# Editing a minibinder against a nucleotidyl transferase

The surface covered on this nucleotidyl transferase spanned two helices, the loops following them, an adjoining strand and a further loop. It offered methionine and leucine side chains, a scattering of charges, and backbone groups available for hydrogen bonding.

Target sequence: MSRNLLKKMHCMVEAMTGETFYIAGGAVVDFMYGVVPKDYDMVLCKPDWNEAEAFEYLKDLSDTFAMLGCSTKIYQSYGLNLGEEVNPTSFQSMFLGCMKVTMSNCHLDILISRAPAMTEHVLKHDCNMNMVWYNGQRICWEHGGNEPKVKSLIFADGVVESRKERMYAKFGKLTSLSCA

Starting binder, 75 residues: MRDRFEAKFEKIVASAKRNPEFRDALIDELEFALEHGPAPQATSEFEDDDDVERFRIPRRTLRAIRLELLQRLRR

This is the structural model for those sequences.
Amino acid sequence: MSRNLLKKMHCMVEAMTGETFYIAGGAVVDFMYGVVPKDYDMVLCKPDWNEAEAFEYLKDLSDTFAMLGCSTKIYQSYGLNLGEEVNPTSFQSMFLGCMKVTMSNCHLDILISRAPAMTEHVLKHDCNMNMVWYNGQRICWEHGGNEPKVKSLIFADGVVESRKERMYAKFGKLTSLSCA
Amino acid sequence: MRDRFEAKFEKIVASAKRNPEFRDALIDELEFALEHGPAPQATSEFEDDDDVERFRIPRRTLRAIRLELLQRLRR
């Protein structure tokens, strides 16, 4: 596959929504290591919206995805599991709402972020490896390194050990693919 | 029902004409939905008092919409 899968998904979501959503975290990591992403976090930063505005936007958008044959479900409460990148106790501090979209061969999380910009949004992620996003043209990051790929994992305070173990396993798998 | 979606139609079709890869992906999703129904919702655990009933489009209306969109995309 010579085409940029991140650009393809970014363009598709922009065409469907009329907004520029950025791809954050795991899908960007997967892409950097040559793995086809199956789960995309699509983030729109709306620091001036309230939850009702986000809900109405997501409700209208769900009709668009339903028109195309996708399944959708909207979430605005505690307990939402967003691919293990978001601590459940921090959901309200990060998001106005989320819509899960199931397509034939992948899943999207459409995320309305309270952050004023992606640079602030990714700083709330639990691991340096996930402090990356695709802006429609290139991969961006805020983990402090000189390149998008990290050399070792650094976790935010309070990340549970089972989450760290899964992240180390993922990191080990991804880096071994690069050496093969 | 169609009038509610016409603006969405026009935007999607215009974008697909400018981007053949997007057009082909849409055709694939529409063909899947017409053959199998909507993609199944992923199983999730959630605690959600805000599980708000969203507007539901009748299935016959959705099928007609998808067939028309597919026809426009293939022109």

All structures and effects described here came from computer prediction, not experiment. Each mutant was built on and compared with the working design, the best so far. The starting binder could not be placed reliably on the target.

## Asp48→Ser

Asp48→Ser left predicted binding essentially unchanged. It removed a negative charge from a binder loop, but the placement remained too uncertain to interpret contacts.

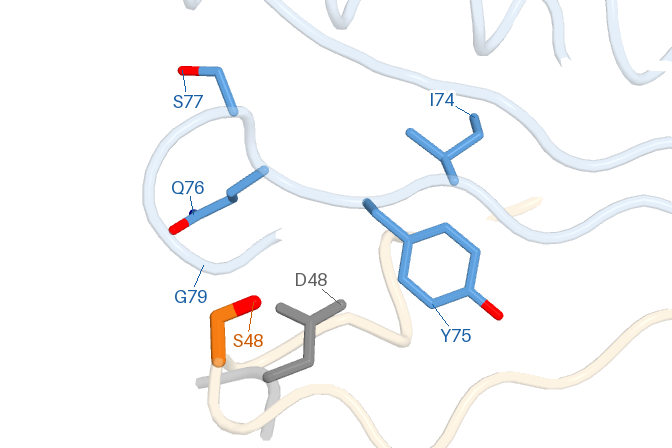
Asp48→Ser with the target's Ile74, Tyr75 and Gln76, showing the old side chain in gray, the new in orange and target residues in blue. Here and below, any dashes link polar atoms that lie close in one sampled model; only those that persist from model to model count as bonds in the text.

## Ile12→Phe and Asp48→Ile

The mutant combining Ile12→Phe and Asp48→Ile came out behind in the prediction. It enlarged a side chain in the binder's first helix and made the loop more hydrophobic. With the placement still unresolved, no contacts could explain the loss.

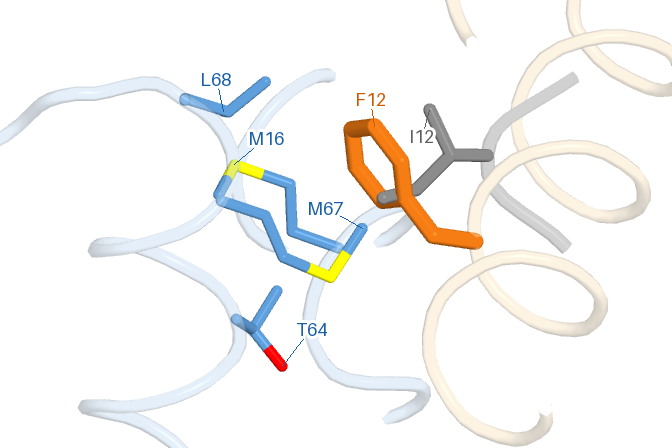
Ile12→Phe with the target's Met16, Thr64, Met67 and Leu68.

## Arg66→Met

Arg66→Met improved predicted binding and was kept. The binder now took a defined position, with Met66 of its third helix resting against the target's Gly69. Glycine leaves the backbone exposed, and a flexible, uncharged side chain probably settled there more easily than arginine.

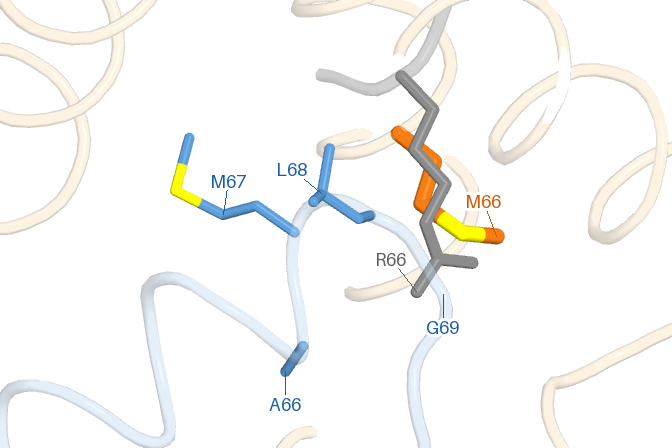
Arg66→Met with the target's Ala66, Met67, Leu68 and Gly69.

## Phe46→Pro

Phe46→Pro underperformed in silico. The phenylalanine had reached from a binder loop to the target's Tyr75 and Leu80, whereas proline made no lasting contact. Losing that hydrophobic patch, or constraining the loop, may have been responsible.

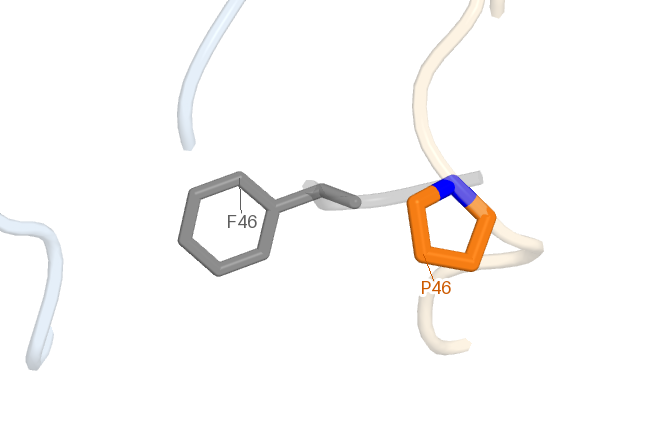
Phe46→Pro, with the old binder laid onto the new pose and no target residue near enough to draw.

## Lys11→Gln

Lys11→Gln was expected to hurt. Lysine, in the first helix, had hydrogen-bonded to the backbone of the target's Thr17; glutamine only grazed Ala15, Met16 and Thr17. The binder's Leu69 also lost the target's Met67. A shorter, neutral side chain seemed less suited to this helix end, where backbone carbonyls tend to attract positive charge.

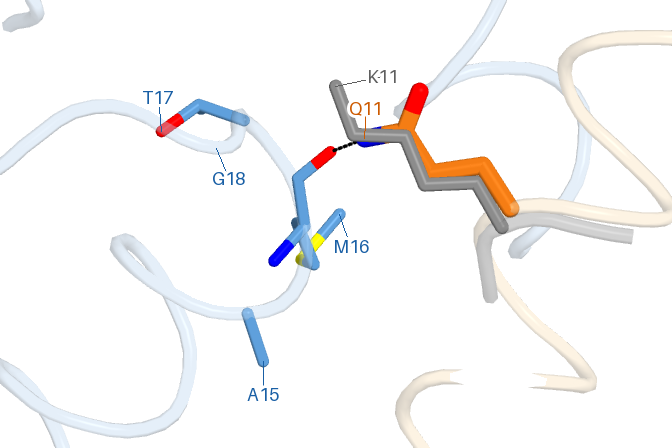
Lys11→Gln with the target's Ala15, Met16, Thr17 and Gly18.

## Glu29→Leu and Glu45→Ala

Together, Glu29→Leu and Glu45→Ala reduced predicted binding. Glu29, in the second helix, had hydrogen-bonded to the backbone and side chain of the target's Ser104. Leucine lay against the target's Leu68 and Met103 but could not form those bonds. In the loop, alanine gave up a faint contact with the target's Lys73. The binder's Lys8 and Lys11 also lost hydrogen bonds, and its Met66 left the target's Gly69. Neither edit could be blamed alone.

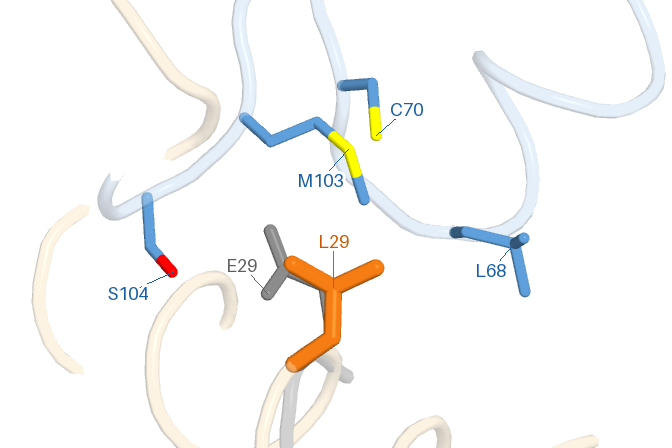
Glu29→Leu with the target's Leu68, Cys70, Met103 and Ser104.

## Glu29→Gln

Glu29→Gln made little difference in the prediction and was not adopted. Glutamine preserved the bonds to the target's Ser104 and added one to its Leu68 backbone, while the binder's Thr43 gained backbone bonds along the target strand. Hydrogen bonding at position 29 therefore seemed more important than charge.

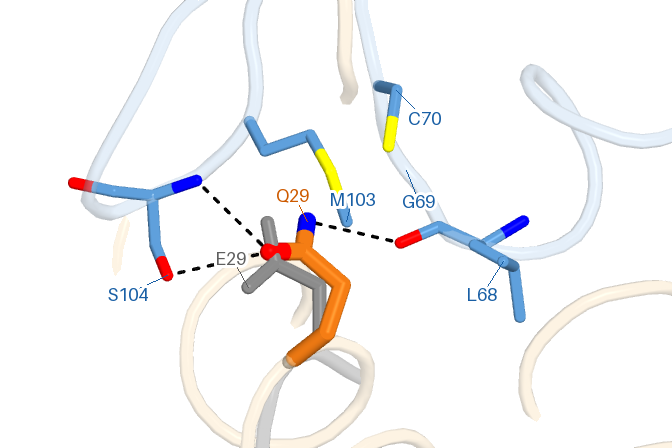
Glu29→Gln with the target's Leu68, Cys70, Met103 and Ser104.

## Phe5→Leu and Ala42→His

Pairing Phe5→Leu with Ala42→His put the mutant behind in the prediction. In the first helix, leucine kept phenylalanine's contact with the target's Met67 but not Asp63. In the binder's strand, histidine lost alanine's contact with the target's Lys73. A new salt bridge from the binder's Arg4 to the target's Asp60 apparently did not compensate.

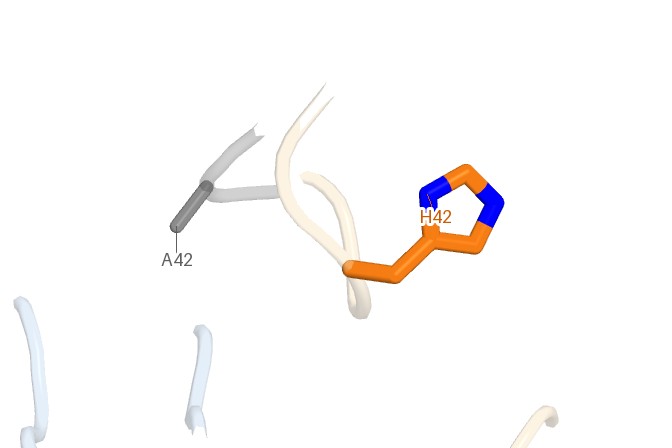
Ala42→His, with the old binder laid onto the new pose and no target residue within drawing range.

## Ser15→Asp and Ile57→Arg

Predicted binding fell sharply with Ser15→Asp and Ile57→Arg, and the binder no longer had a reliable placement. Ser15, in the first helix, had sat against the target's Ala15, while Ile57, in a loop, had brushed the target's Asp63 and Ala66. Either new charge might have been hard to accommodate.

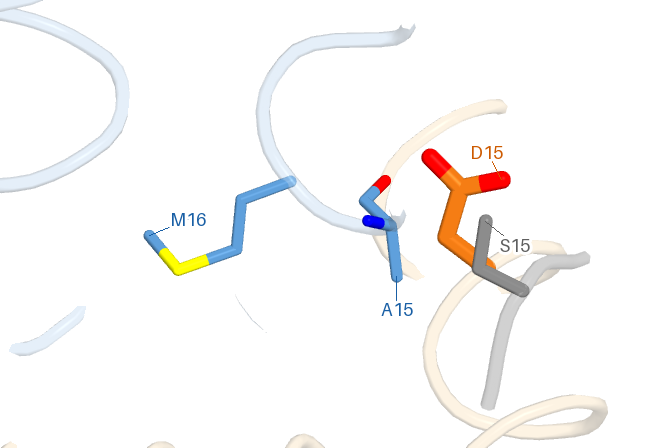
Ser15→Asp laid onto the earlier design's pose, with the target's Ala15 and Met16.

## Glu21→Ser and Leu30→Phe

The mutant carrying Glu21→Ser and Leu30→Phe fell far behind in the prediction, its position becoming uncertain. Both edits lay in the second helix, where Glu21 had no persistent partner and Leu30 met the target's Leu68. Crowding by the ring was plausible, though not tested separately.

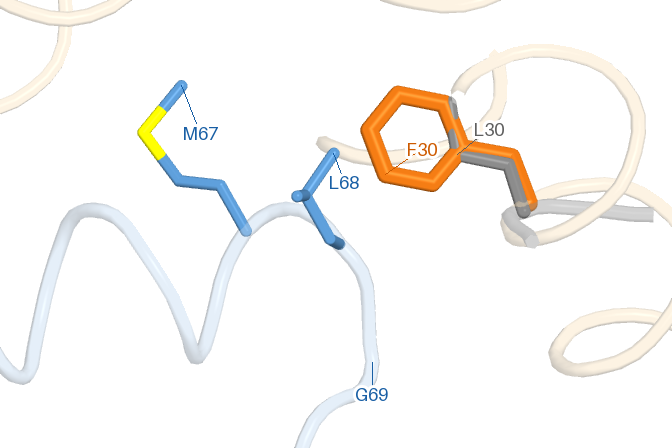
Leu30→Phe laid onto the earlier design's pose, with the target's Met67, Leu68 and Gly69.

## Met66→Phe

Met66→Phe was expected to hurt greatly. Methionine had fitted against the target's Gly69, but with phenylalanine the binder could not be placed dependably. Taken with arginine's result, this suggested that the site needed flexibility as well as a nonpolar side chain.

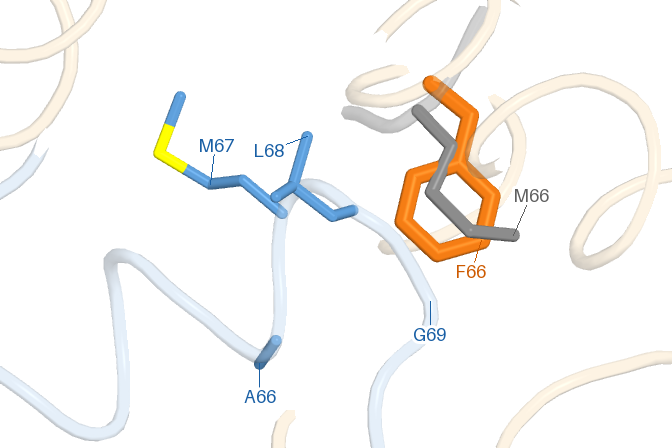
Met66→Phe laid onto the earlier design's pose, with the target's Ala66, Met67, Leu68 and Gly69.

## Lys11→Arg

Lys11→Arg outperformed the working design in silico and was carried forward. The hydrogen bond moved from the backbone of the target's Thr17 to that of Met16. The binder also repositioned, its Lys8 leaving the target's Asp63 and its Phe46 leaving Tyr75. The order of arginine, then lysine, then glutamine suggested that a long, positive hydrogen-bond donor suited this spot.

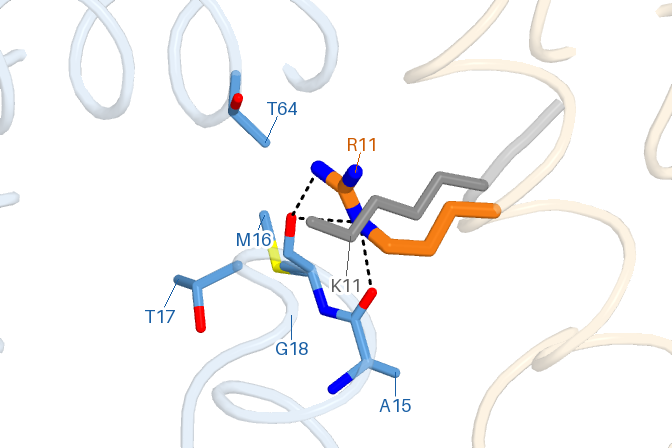
Lys11→Arg with the target's Ala15, Met16, Thr17 and Gly18.

## Phe22→Ile and Asp48→Pro

With Phe22→Ile and Asp48→Pro, predicted binding improved greatly, and both joined the working design. In the second helix, phenylalanine had covered the target's Met12, Ala15 and Met16; isoleucine met Cys11 and Met12. The binder's Arg11, Ile12 and Leu26 gained contacts with the target's Thr17, Met16 and Met12, respectively. Position 48 held no contact before or after. The smaller isoleucine may have let the helices seat more closely, or proline may have steadied the loop; the credit could not be divided.

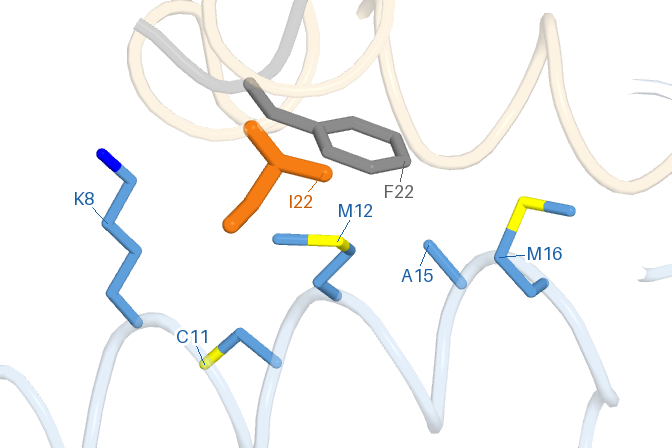
Phe22→Ile with the target's Cys11, Met12, Ala15 and Met16.

## Leu69→Tyr

Leu69→Tyr underperformed badly in silico. Tyrosine, in the third helix, still touched the target's Met67, but the binder's Phe9 and Ile12 lost that methionine. Despite new contacts elsewhere, the larger ring appeared to disrupt a shared hydrophobic cluster.

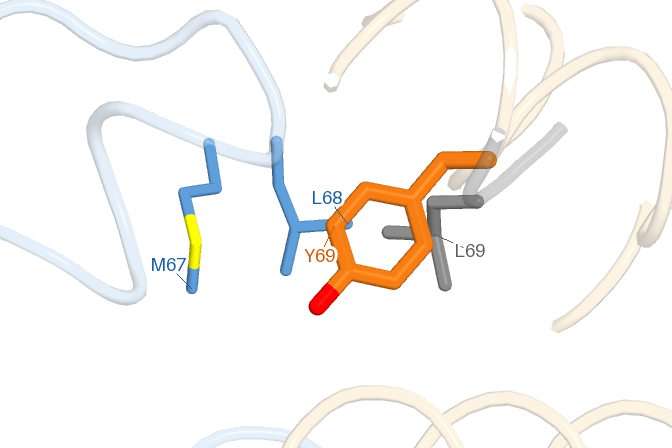
Leu69→Tyr with the target's Met67 and Leu68.

## Ala25→Ile

Predicted binding held about level with Ala25→Ile, which was not retained. Both side chains, in the second helix, only skimmed the target's Lys8 and Met12, so the added bulk seemed to find little to cover. A salt bridge between the binder's Glu21 and the target's Lys8 brought no clear benefit.

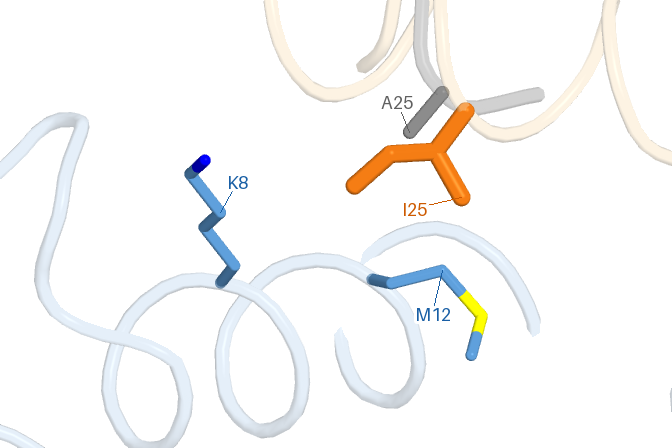
Ala25→Ile with the target's Lys8 and Met12.

## Ile12→Trp and Phe32→Tyr

Ile12→Trp with Phe32→Tyr greatly reduced predicted binding. Tryptophan kept isoleucine's contacts with the target's Met16 and Met67, added Thr64 and Leu68, and bonded to the Met16 backbone. Tyrosine, in the second helix, met the target's Ser104 as phenylalanine had. However, the binder's Lys8 lost its bond to the target's Asp60 backbone, and its Leu69 lost Met67. Tryptophan may have displaced its neighbours, though neither aromatic at position 12 was tested alone.

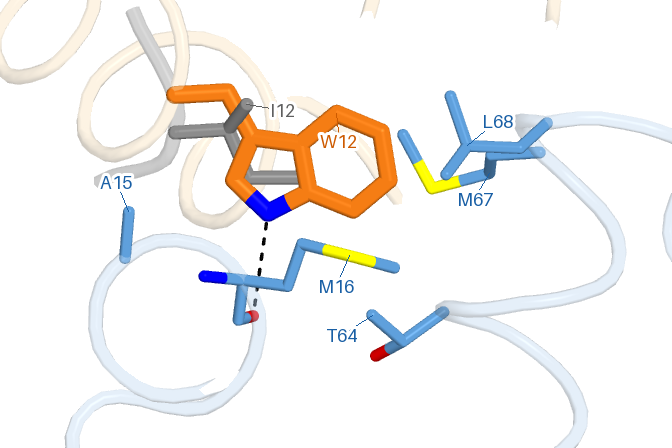
Ile12→Trp with the target's Met16, Thr64, Met67 and Leu68.

## Glu45→Trp

Glu45→Trp came out roughly even in the prediction and was set aside. Tryptophan lay against the target's Phe55 and Gln76, which glutamate had only brushed, and new polar contacts appeared elsewhere, including a salt bridge from the binder's Asp51 to the target's Lys73. The contacts did not explain the lack of gain.

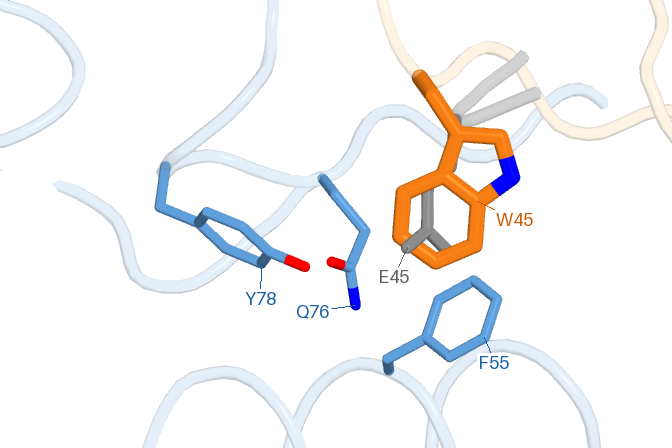
Glu45→Trp with the target's Phe55, Gln76 and Tyr78.

## What the target wants from a binder

The best design carried Lys11→Arg, Phe22→Ile, Asp48→Pro and Arg66→Met. It came out far ahead of the start in the prediction, with a confidently modelled interface.

Final binder: MRDRFEAKFERIVASAKRNPEIRDALIDELEFALEHGPAPQATSEFEPDDDVERFRIPRRTLRAIMLELLQRLRR

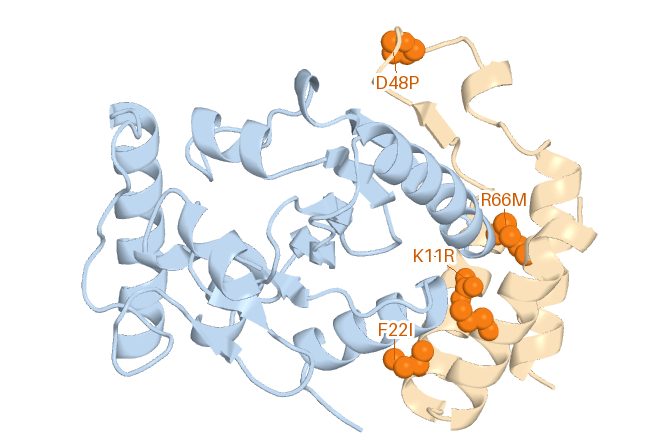
The final complex, with the target pale blue, the binder pale orange and the changed side chains as orange spheres.

The predictions favored a closely fitted hydrophobic centre. The binder's Phe5, Phe9, Ile12, Ile65, Met66 and Leu69 surrounded the target's Met67, with flexible Met66 also covering Gly69. The binder's Ile22, Leu26 and Leu30 extended this layer across the target's Cys11, Met12, Met16 and Leu68. Ile22 was favored together with proline at loop position 48.

Around that centre, the predictions favored arginine at binder position 11 for the target's Met16 backbone, and glutamate or glutamine at 29 for its Ser104. The binder's Arg4 and Lys8 formed salt bridges with the target's Asp63 and Asp60, while binder residues 39 to 44 made backbone bonds along the target's Gly69 to Ile74.

The clearest things to avoid in these predictions were aromatic rings at binder positions 66 and 69, arginine at 66, glutamine at 11 and proline at 46. Rings at 12 or 30 and charges at 15 or 57 were suspect, but appeared only in paired edits.